Client: The target is bS20, a small ribosomal subunit protein from Nitrospirota, or possibly one domain of it.

Target sequence: MVTKRTTVKKRSRSVLKRIRQNEKRRLRNQAWRTRIKTVVKKVEELIVKNDKESVKTALNEAIKVINRAASKGIIHKNAASRKISKLMRKLATVN

Starting nanobody: EVQLVESGGGLVEAGGSLRLSCVASGLTGSSLYMAWFRQVPGQEREFVSHILVAFGGTYYADSVKGRFTISRDNAKNAMYLQMNELKPDDTAVYYCAAFYQYRTPSGRRTLELFWGQGTQVTVSS

Computed backbone of the complex, before any changes:
């Protein structure tokens, strides 16, 4: 019997669109998470070095990145709050 | 320049309540983070609570969670700390702290930390 397998059932446009959109979202989310780690690490390093001028600039950048990630849904606002509060507490403690 | 002034401290019996206020003046930028710290003489400053302006997110130290409530009134440039069920261990000088973001004359964004002068809270047993 020449089977219905010679007529392969194709995925709909909406299914293929969802697959592409999911991959773009995963890559974007990973990039944001990596950037968050990088900006947080820089602030923490500058606090340890006691570099008070550089830490101000780095902290401003970290807050900007974390807030944007939260507004885009990359992290929950509570996680953003905890990350920012940890950096602020560390800096306020040494000042 | 920004000045922070705390008020509302005083003497209260254990179990009582106080409401602290922190009013900002001399504003040339926007606040990003406002917080309460407290300090017992001879000890390091202890974090109490903060509020993040962008999300309205609040956070409390474990020792005060459930008893203290932080809030903000943007129109008055004020932050409040409602302290309920006060304990002798809450006795300290309470400080308001704020990070403000503003632009330098060169157009660069900067972030500055300001502290108030403190208000004494004493809780008698």
């Amino acid at each position: 019997m020449v089977t219905k397998r010679t007529t392969v059932k194709k995925r709909s446009r909406s299914v293929l669109k969802r697959i592409r959109q999911n991959e773009k979202r995963r890559l974007r989310n990973q990039a944001w998470r990596t950037r968050i780690k990088t900006v947080v690490k820089k602030v923490e390093e500058l606090i340890v070095k006691n570099d008070k001028e550089s830490v101000k600039t780095a902290l401003n950048e970290a807050i900007k990145v974390i807030n944007r990630a939260a507004s885009k849904g990359i992290i929950h606002k509570n996680a953003a709050s905890r990350k920012i509060s940890k950096l602020m507490r560390k800096l306020a403690t040494v000042n | 320049e920004v000045q922070l002034v705390e008020s509302g401290g005083g003497l209260v019996e254990a179990g009582g309540s106080l409401r602290l206020s922190c009013v900002a003046s001399g504003l040339t930028g926007s606040s990003l983070y406002m917080a309460w710290f407290r300090q017992v003489p001879g000890q390091e400053r202890e974090f109490v609570s903060h509020i993040l302006v962008a999300f309205g997110g609040t956070y409390y130290a474990d020792s005060v969670k459930g008893r203290f409530t932080i809030s903000r009134d943007n129109a008055k440039n004020a932050m409040y700390l409602q302290m309920n069920e006060l304990k002798p261990d809450d006795t300290a000088v309470y400080y308001c702290a704020a990070f403000y973001q503003y632009r330098t004359p060169s157009g660069r964004r900067t972030l500055e930390l300001f502290w108030g002068q403190g208000t004494q809270v004493t809780v008698s047993s």

Where is the site?

Consultant: On a helical surface running roughly from the target's Lys56 to Ala92. Numbering is sequential along each chain, with no antibody scheme. All structures and outcomes here are computed predictions, untested by experiment.

Client: The first candidate makes three binder swaps: Leu52→Gly and Phe55→Tyr in CDR2, and Leu113→Ala in CDR3. On the target, Leu52 rests against Ser81 and Ile84, Phe55 against Asn67 and Ala70, and Leu113 against Asn95. How does it fare?

Consultant: It comes out behind in the prediction, with no reliable placement on the target. Shrinking two leucines probably removes useful nonpolar surface, though the new tyrosine could also contribute.

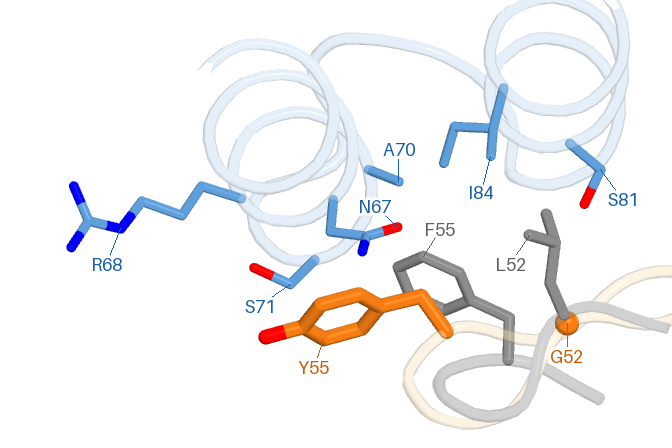
Phe55→Tyr and Leu52→Gly near target Asn67, Ala70, Ser81 and Ile84, with old side chains gray, new ones orange and target residues blue. In every panel, a dashed line is a polar contact in that particular model; the description keeps to bonds found in a majority of the models.

Client: What about Tyr33→Trp in CDR1, with Phe99→Val and Glu112→Asp in CDR3? Tyr33 touches target Met88, Phe99 touches Leu59, Met88 and Leu91, and Glu112 forms a salt bridge with Lys56.

Consultant: The prediction puts this one ahead, so it becomes the parent sequence, the design that later swaps build on. Trp33 spans Met88, Arg89 and Ala92, Val99 keeps only Met88, and Asp112 retains the bridge. Binder Leu111 also gains Lys56. The broader ring may cover the helix better, but the swaps share the credit.

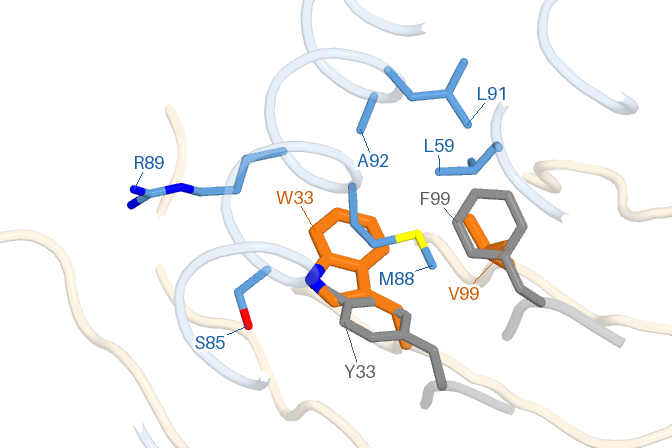
Tyr33→Trp and Phe99→Val beside target Leu59, Met88, Arg89, Leu91 and Ala92.

Client: Take Phe55→Leu, Asp112→Leu and Leu113→His. Phe55 now lies against the target's Asn67, Lys77, Ala80 and Ser81, Asp112 pairs with Lys56, and Leu113 meets Leu91, Ala92 and Asn95.

Consultant: That falls far behind in the prediction, and its pose is uncertain. Leucine cannot pair with lysine's charge, and histidine brings polarity to a largely nonpolar patch. Either could matter, as could losing the ring at 55.

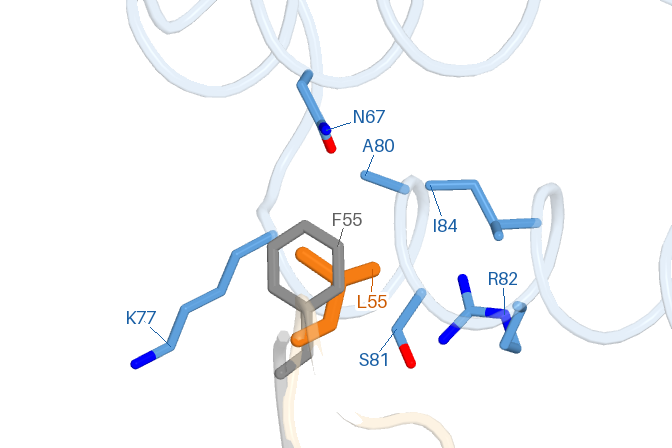
Phe55→Leu overlaid on the parent's pose, near target Asn67, Lys77, Ala80 and Ser81.

Client: And Phe55→Leu with Val99→Ile, Leu111→Phe and Leu113→Asp? Phe55 and Leu113 have those same partners, Val99 touches target Met88, and Leu111 lies along Lys56, Leu59 and Asn60.

Consultant: Far behind again, with no dependable pose predicted. A charge beside the target's Leu91 may be costly, and the larger residues at 99 and 111 may crowd the interface.

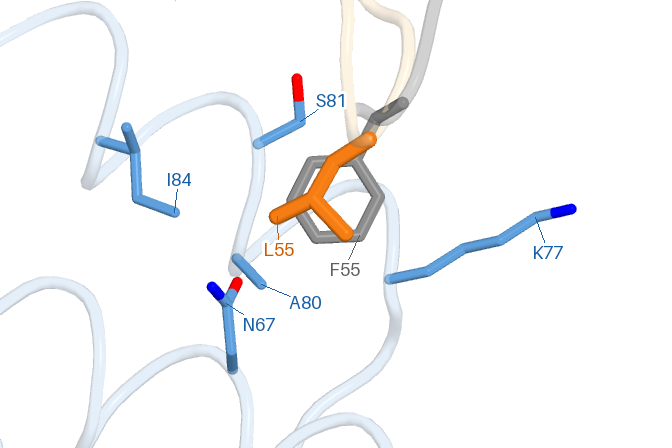
Phe55→Leu among target Asn67, Lys77, Ala80, Ser81 and Ile84.

Client: Suppose the swaps stay in CDR3: Leu111→Val, Asp112→Ser and Leu113→Ile. The old residues cover the target's Lys56 to Asn60 patch, bridge to Lys56 and touch the Leu91 to Asn95 patch, respectively.

Consultant: This candidate comes out behind in the prediction. Val111 keeps only Asn60, Ser112 merely grazes Lys56, and Ile113 keeps only Leu91. Binder Phe37 picks up Arg89, but that apparently cannot offset thinner packing and a lost salt bridge.

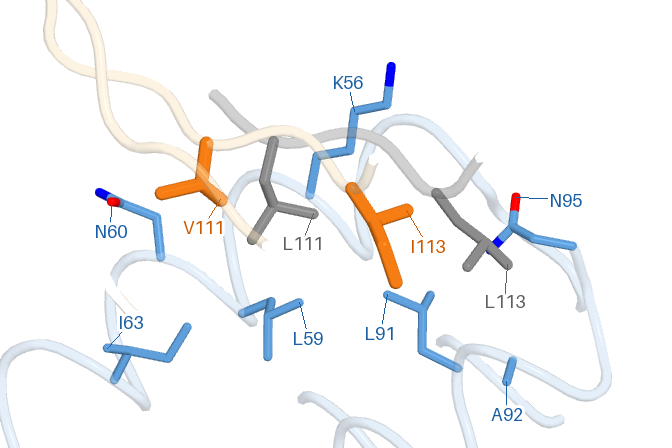
Leu111→Val and Leu113→Ile with target Lys56, Leu59, Asn60, Leu91, Ala92 and Asn95.

Client: How about Trp33→Tyr and Val99→Phe, plus Arg108→Gly and Arg109→Pro in CDR3? Trp33 covers target Met88, Arg89 and Ala92, and Val99 touches Met88. Arg108 has no stable partner, and Arg109 just brushes Asn60.

Consultant: In the prediction it lands far behind. Tyr33 meets Ile84 and Met88, Phe99 regains Leu59 and Leu91, and Gly108 and Pro109 make no lasting contact. Binder His50 gains a hydrogen bond to Ser81, but Gln101 loses its bond to Asn60 and Leu111 leaves Lys56. Glycine and proline may reshape the loop, compounding the loss of tryptophan.

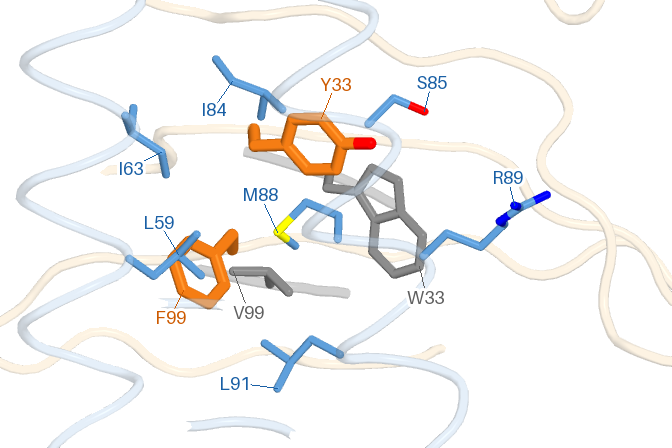
Trp33→Tyr and Val99→Phe around target Leu59, Ile84, Met88, Arg89 and Leu91.

Client: Another combines Trp33→Leu, Leu52→Arg, Tyr59→Phe and Leu111→Ile. Trp33 sits on the target's Met88, Arg89 and Ala92, Leu52 on Ser81 and Ile84, and Leu111 on Lys56, Leu59 and Asn60. The binder's Tyr59, in CDR2, skims Arg82.

Consultant: It trails far behind in the prediction and finds no convincing pose. Leucine offers less surface than tryptophan, and arginine adds positive charge near an already basic helix. Both are plausible causes, though neither is isolated.

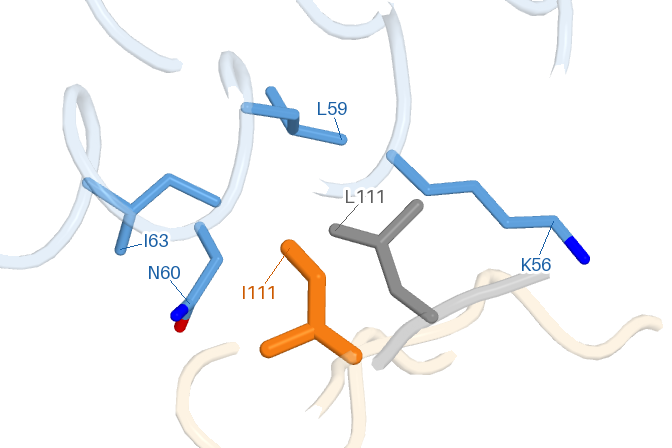
Leu111→Ile near target Lys56, Leu59, Asn60 and Ile63.

Client: What if Leu111→Ile comes with Ala54→Gln in CDR2? Leu111 has the same target partners, while Ala54 has no consistent contact.

Consultant: The pair comes out ahead in the prediction and joins the parent sequence. Gln54 hydrogen-bonds to the target's Asn67, while Ile111 keeps Leu59 and Asn60 but gives up Lys56. Glutamine's longer reach and amide tip offer a likely explanation, although isoleucine may help too.

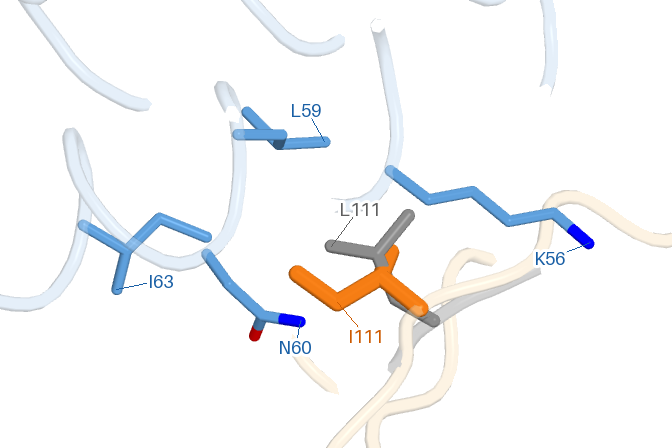
Leu111→Ile alongside target Lys56, Leu59, Asn60 and Ile63.

Client: Then Tyr59→Ser and Leu113→Asn? Binder Tyr59 lightly touches target Ser81, Arg82 and Ser85, and Leu113 rests on Leu91, Ala92 and Asn95.

Consultant: The prediction places it far behind. Ser59 only skims Arg89, Asn113 hardly reaches Leu91 and Ala92, and binder His50 loses Arg89. Asparagine is near leucine's size but polar, so it probably suits that patch poorly. Tyr59 may also support its neighbors.

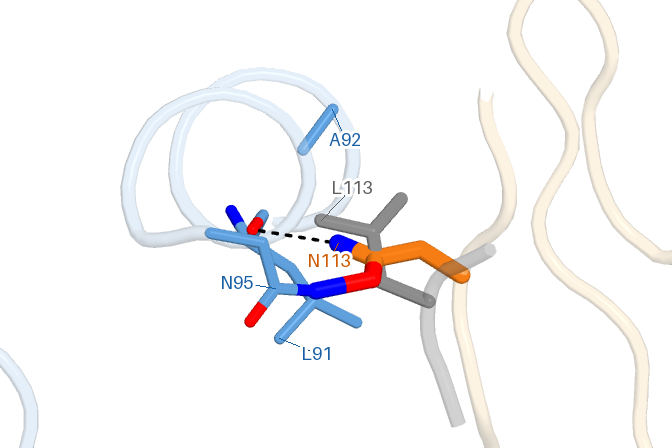
Leu113→Asn facing target Leu91, Ala92 and Asn95.

Client: Consider His50→Tyr, Phe55→Leu and Tyr59→Trp in CDR2, with Asp112→Asn. His50 contacts the target's Ser85 and Arg89, and Phe55 its Lys77, Ala80 and Ser81. Tyr59 grazes Ser81, Arg82 and Ser85, while Asp112 bridges to Lys56.

Consultant: This comes out far behind, and the prediction settles on no trustworthy arrangement. Asparagine keeps aspartate's shape without its charge, and the bigger rings might crowd CDR2, but their effects cannot be separated.

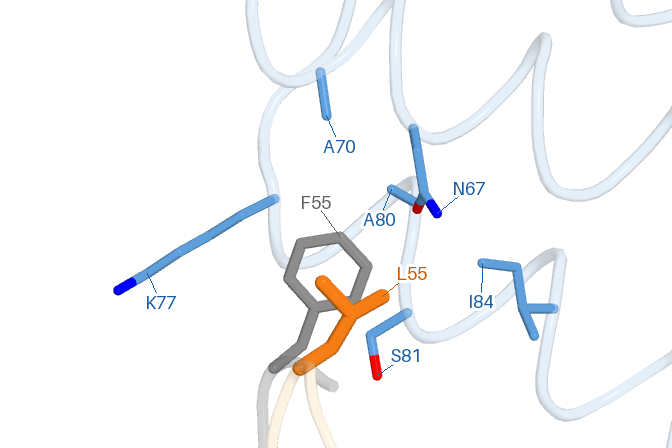
Phe55→Leu superimposed on the parent's pose, by target Lys77, Ala80 and Ser81.

Client: What happens with Leu52→Phe, Gln101→Ser and Asp112→Ser? Leu52 lies on target Ser81 and Ile84. In CDR3, Gln101 hydrogen-bonds to Asn60 and Asp112 pairs with Lys56.

Consultant: The candidate ends up far behind in the prediction. Phe52 adds Asn67 to the old contacts, but binder Phe55 loses Ala80, and neither serine holds a partner. Serine seems too short to replace those polar links.

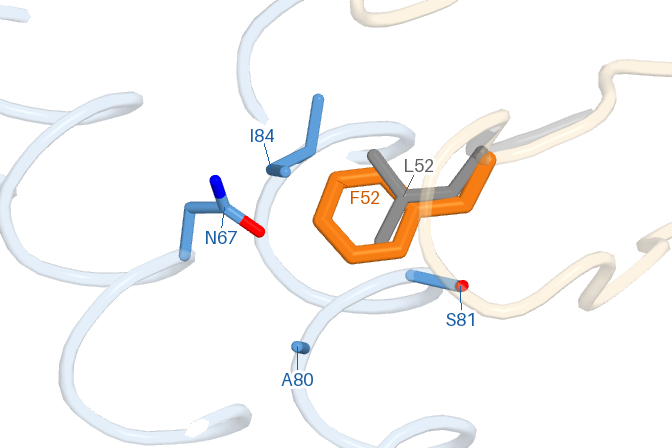
Leu52→Phe near target Asn67, Ala80, Ser81 and Ile84, with the parent laid onto the candidate's pose.

Client: Trp33→Tyr, Ile111→Leu and Asp112→Glu all restore starting residues. At present these positions meet the target's Met88, Arg89 and Ala92, its Leu59 and Asn60, and its Lys56, respectively.

Consultant: Together they come out behind in the prediction. Leu111 regains Lys56, and Glu112 both lies against it and keeps the bridge, but Tyr33 touches only Met88. The narrower coverage at 33 is the most visible explanation.

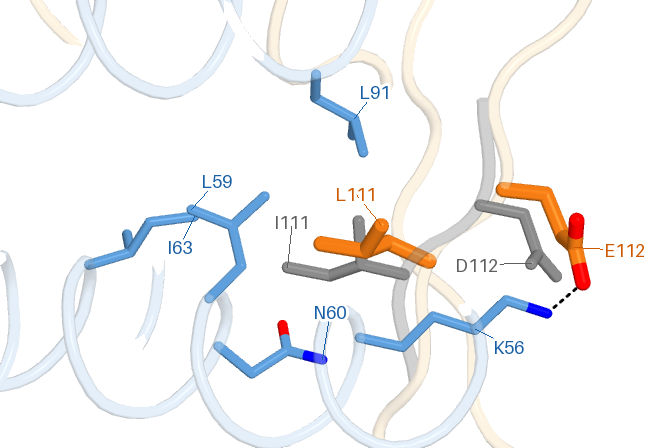
Ile111→Leu and Asp112→Glu beside target Lys56, Leu59 and Asn60.

Client: And Trp33→Tyr with Leu113→Gly? Trp33 covers target Met88, Arg89 and Ala92, next to Leu113's partners Leu91, Ala92 and Asn95.

Consultant: Far behind in the prediction, without a secure pose. Both swaps remove bulk from the same end of the helix, and glycine may also loosen CDR3.

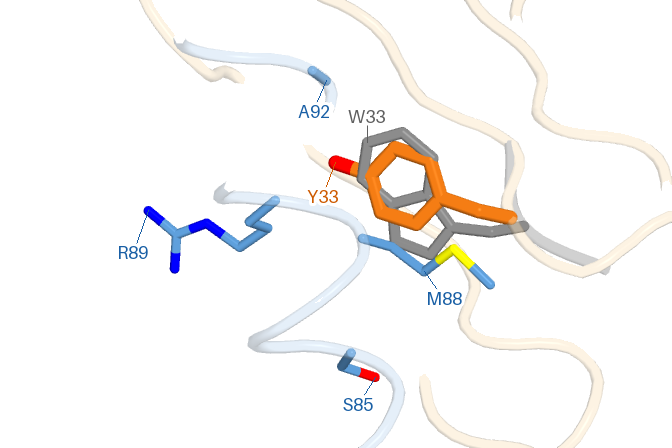
Trp33→Tyr overlaid on the parent's pose, facing target Ser85, Met88, Arg89 and Ala92.

Client: How do Trp33→Thr and Tyr59→Trp do? Trp33 has those same partners, and binder Tyr59 brushes the target's Ser81, Arg82 and Ser85.

Consultant: They come out far behind, with the predicted placement unresolved. Threonine is probably too small to cover the Met88 patch, and a tryptophan elsewhere does not make up for it.

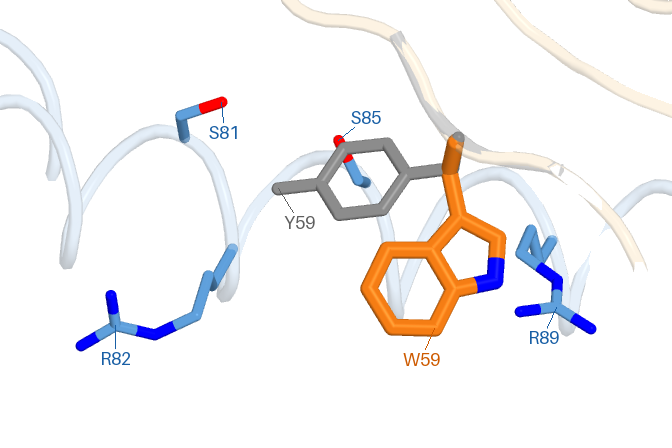
Tyr59→Trp set onto the parent's pose, near target Ser81, Arg82, Ser85 and Arg89.

Client: Now Ser30→Arg in CDR1, Gly57→Ser in CDR2, and Arg109→Thr and Thr110→Tyr in CDR3. Ser30 has no regular partner, Gly57 grazes target Ser81, Arg109 bonds to Asn60 through a backbone hydrogen bond, and Thr110 skims Lys56 and Asn60.

Consultant: This set comes out ahead in the prediction and becomes the parent sequence. Ser57 hydrogen-bonds to Ser81, and Thr109 keeps the backbone bond while adding another to Asn60. Elsewhere in the binder, Phe55 gains Ile84, Ile111 gains Lys56, and Leu113 loses Ala92. The small hydroxyl groups plausibly help by reaching nearby polar partners. Arg30 stays unengaged and Tyr110 only brushes Asn60, so contacts do not explain any role for them.

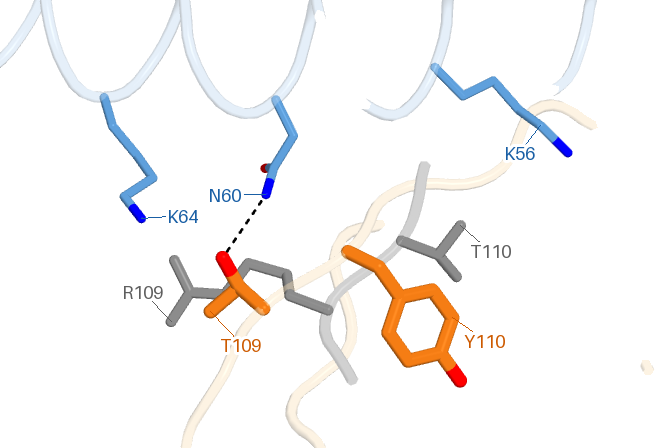
Arg109→Thr and Thr110→Tyr near target Lys56, Asn60 and Lys64.

Client: What of Leu52→Ile, Tyr59→Leu and Ile111→Asn? On the target, Leu52 touches Ser81 and Ile84, Tyr59 grazes Arg89, and Ile111 covers Lys56, Leu59 and Asn60.

Consultant: The prediction leaves it far behind. Ile52 keeps both partners, and the binder's new Leu59 skims Ser85 and Arg89. Asn111 touches Asn60 and bonds backbone to backbone with Lys56, but loses the target's Leu59. Binder Asp112 gains packing against Lys56, while Leu32 loses Met88 and Phe55 loses Lys77 and Ile84. The added hydrogen bond apparently cannot repay the lost nonpolar contact.

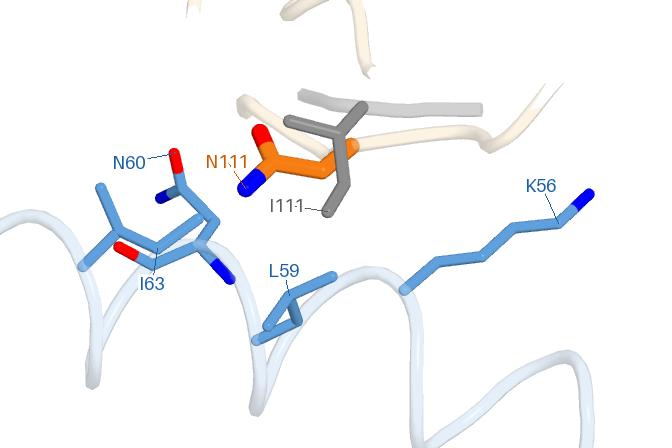
Ile111→Asn beside target Lys56, Leu59, Asn60 and Ile63.

Client: Which design is best overall?

Consultant: The current parent sequence, which comes out far ahead of the start, with a confidently predicted interface. It carries Ser30→Arg, Tyr33→Trp, Ala54→Gln, Gly57→Ser, Phe99→Val, Arg109→Thr, Thr110→Tyr, Leu111→Ile and Glu112→Asp.

Final sequence: EVQLVESGGGLVEAGGSLRLSCVASGLTGRSLWMAWFRQVPGQEREFVSHILVQFGSTYYADSVKGRFTISRDNAKNAMYLQMNELKPDDTAVYYCAAVYQYRTPSGRTYIDLFWGQGTQVTVSS

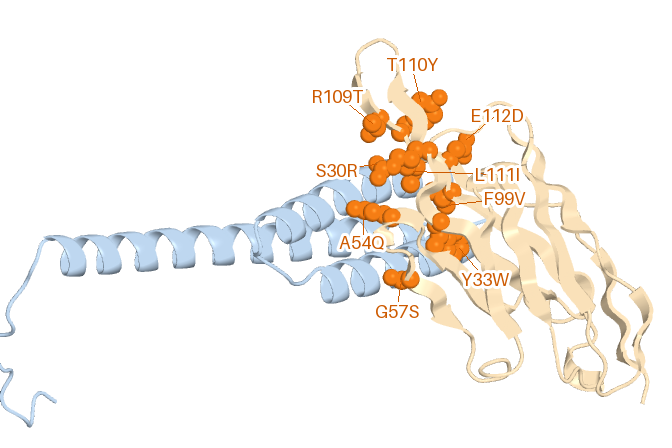
The final complex, with the target pale blue, the binder pale orange and side chains that differ from the start as orange spheres.

Client: So what does this target want from a binder?

Consultant: The predictions favor nonpolar cover along its helices. That means tryptophan at binder position 33 over the target's Met88, Arg89 and Ala92, supported by Leu32, Val99, His50 and the framework's Phe37, Phe47 and Trp115. Binder Leu52 and Phe55 cover the target's Ser81 and Ile84, while Ile111 and Leu113 meet its Leu59 and Leu91, respectively.

Around that packing, they favor an acid at binder position 112 for the target's Lys56, and hydrogen bonds from Gln101 and Thr109 to Asn60, Gln54 to Asn67, and Ser57 to Ser81.

They disfavor candidates that shrink Trp33, remove the charge at 112, put polar or tiny residues at 111 or 113, or replace the binder's Leu52, Phe55 or Tyr59. Every swap comes in a group, so these are patterns across candidates, and no single residue's contribution is established.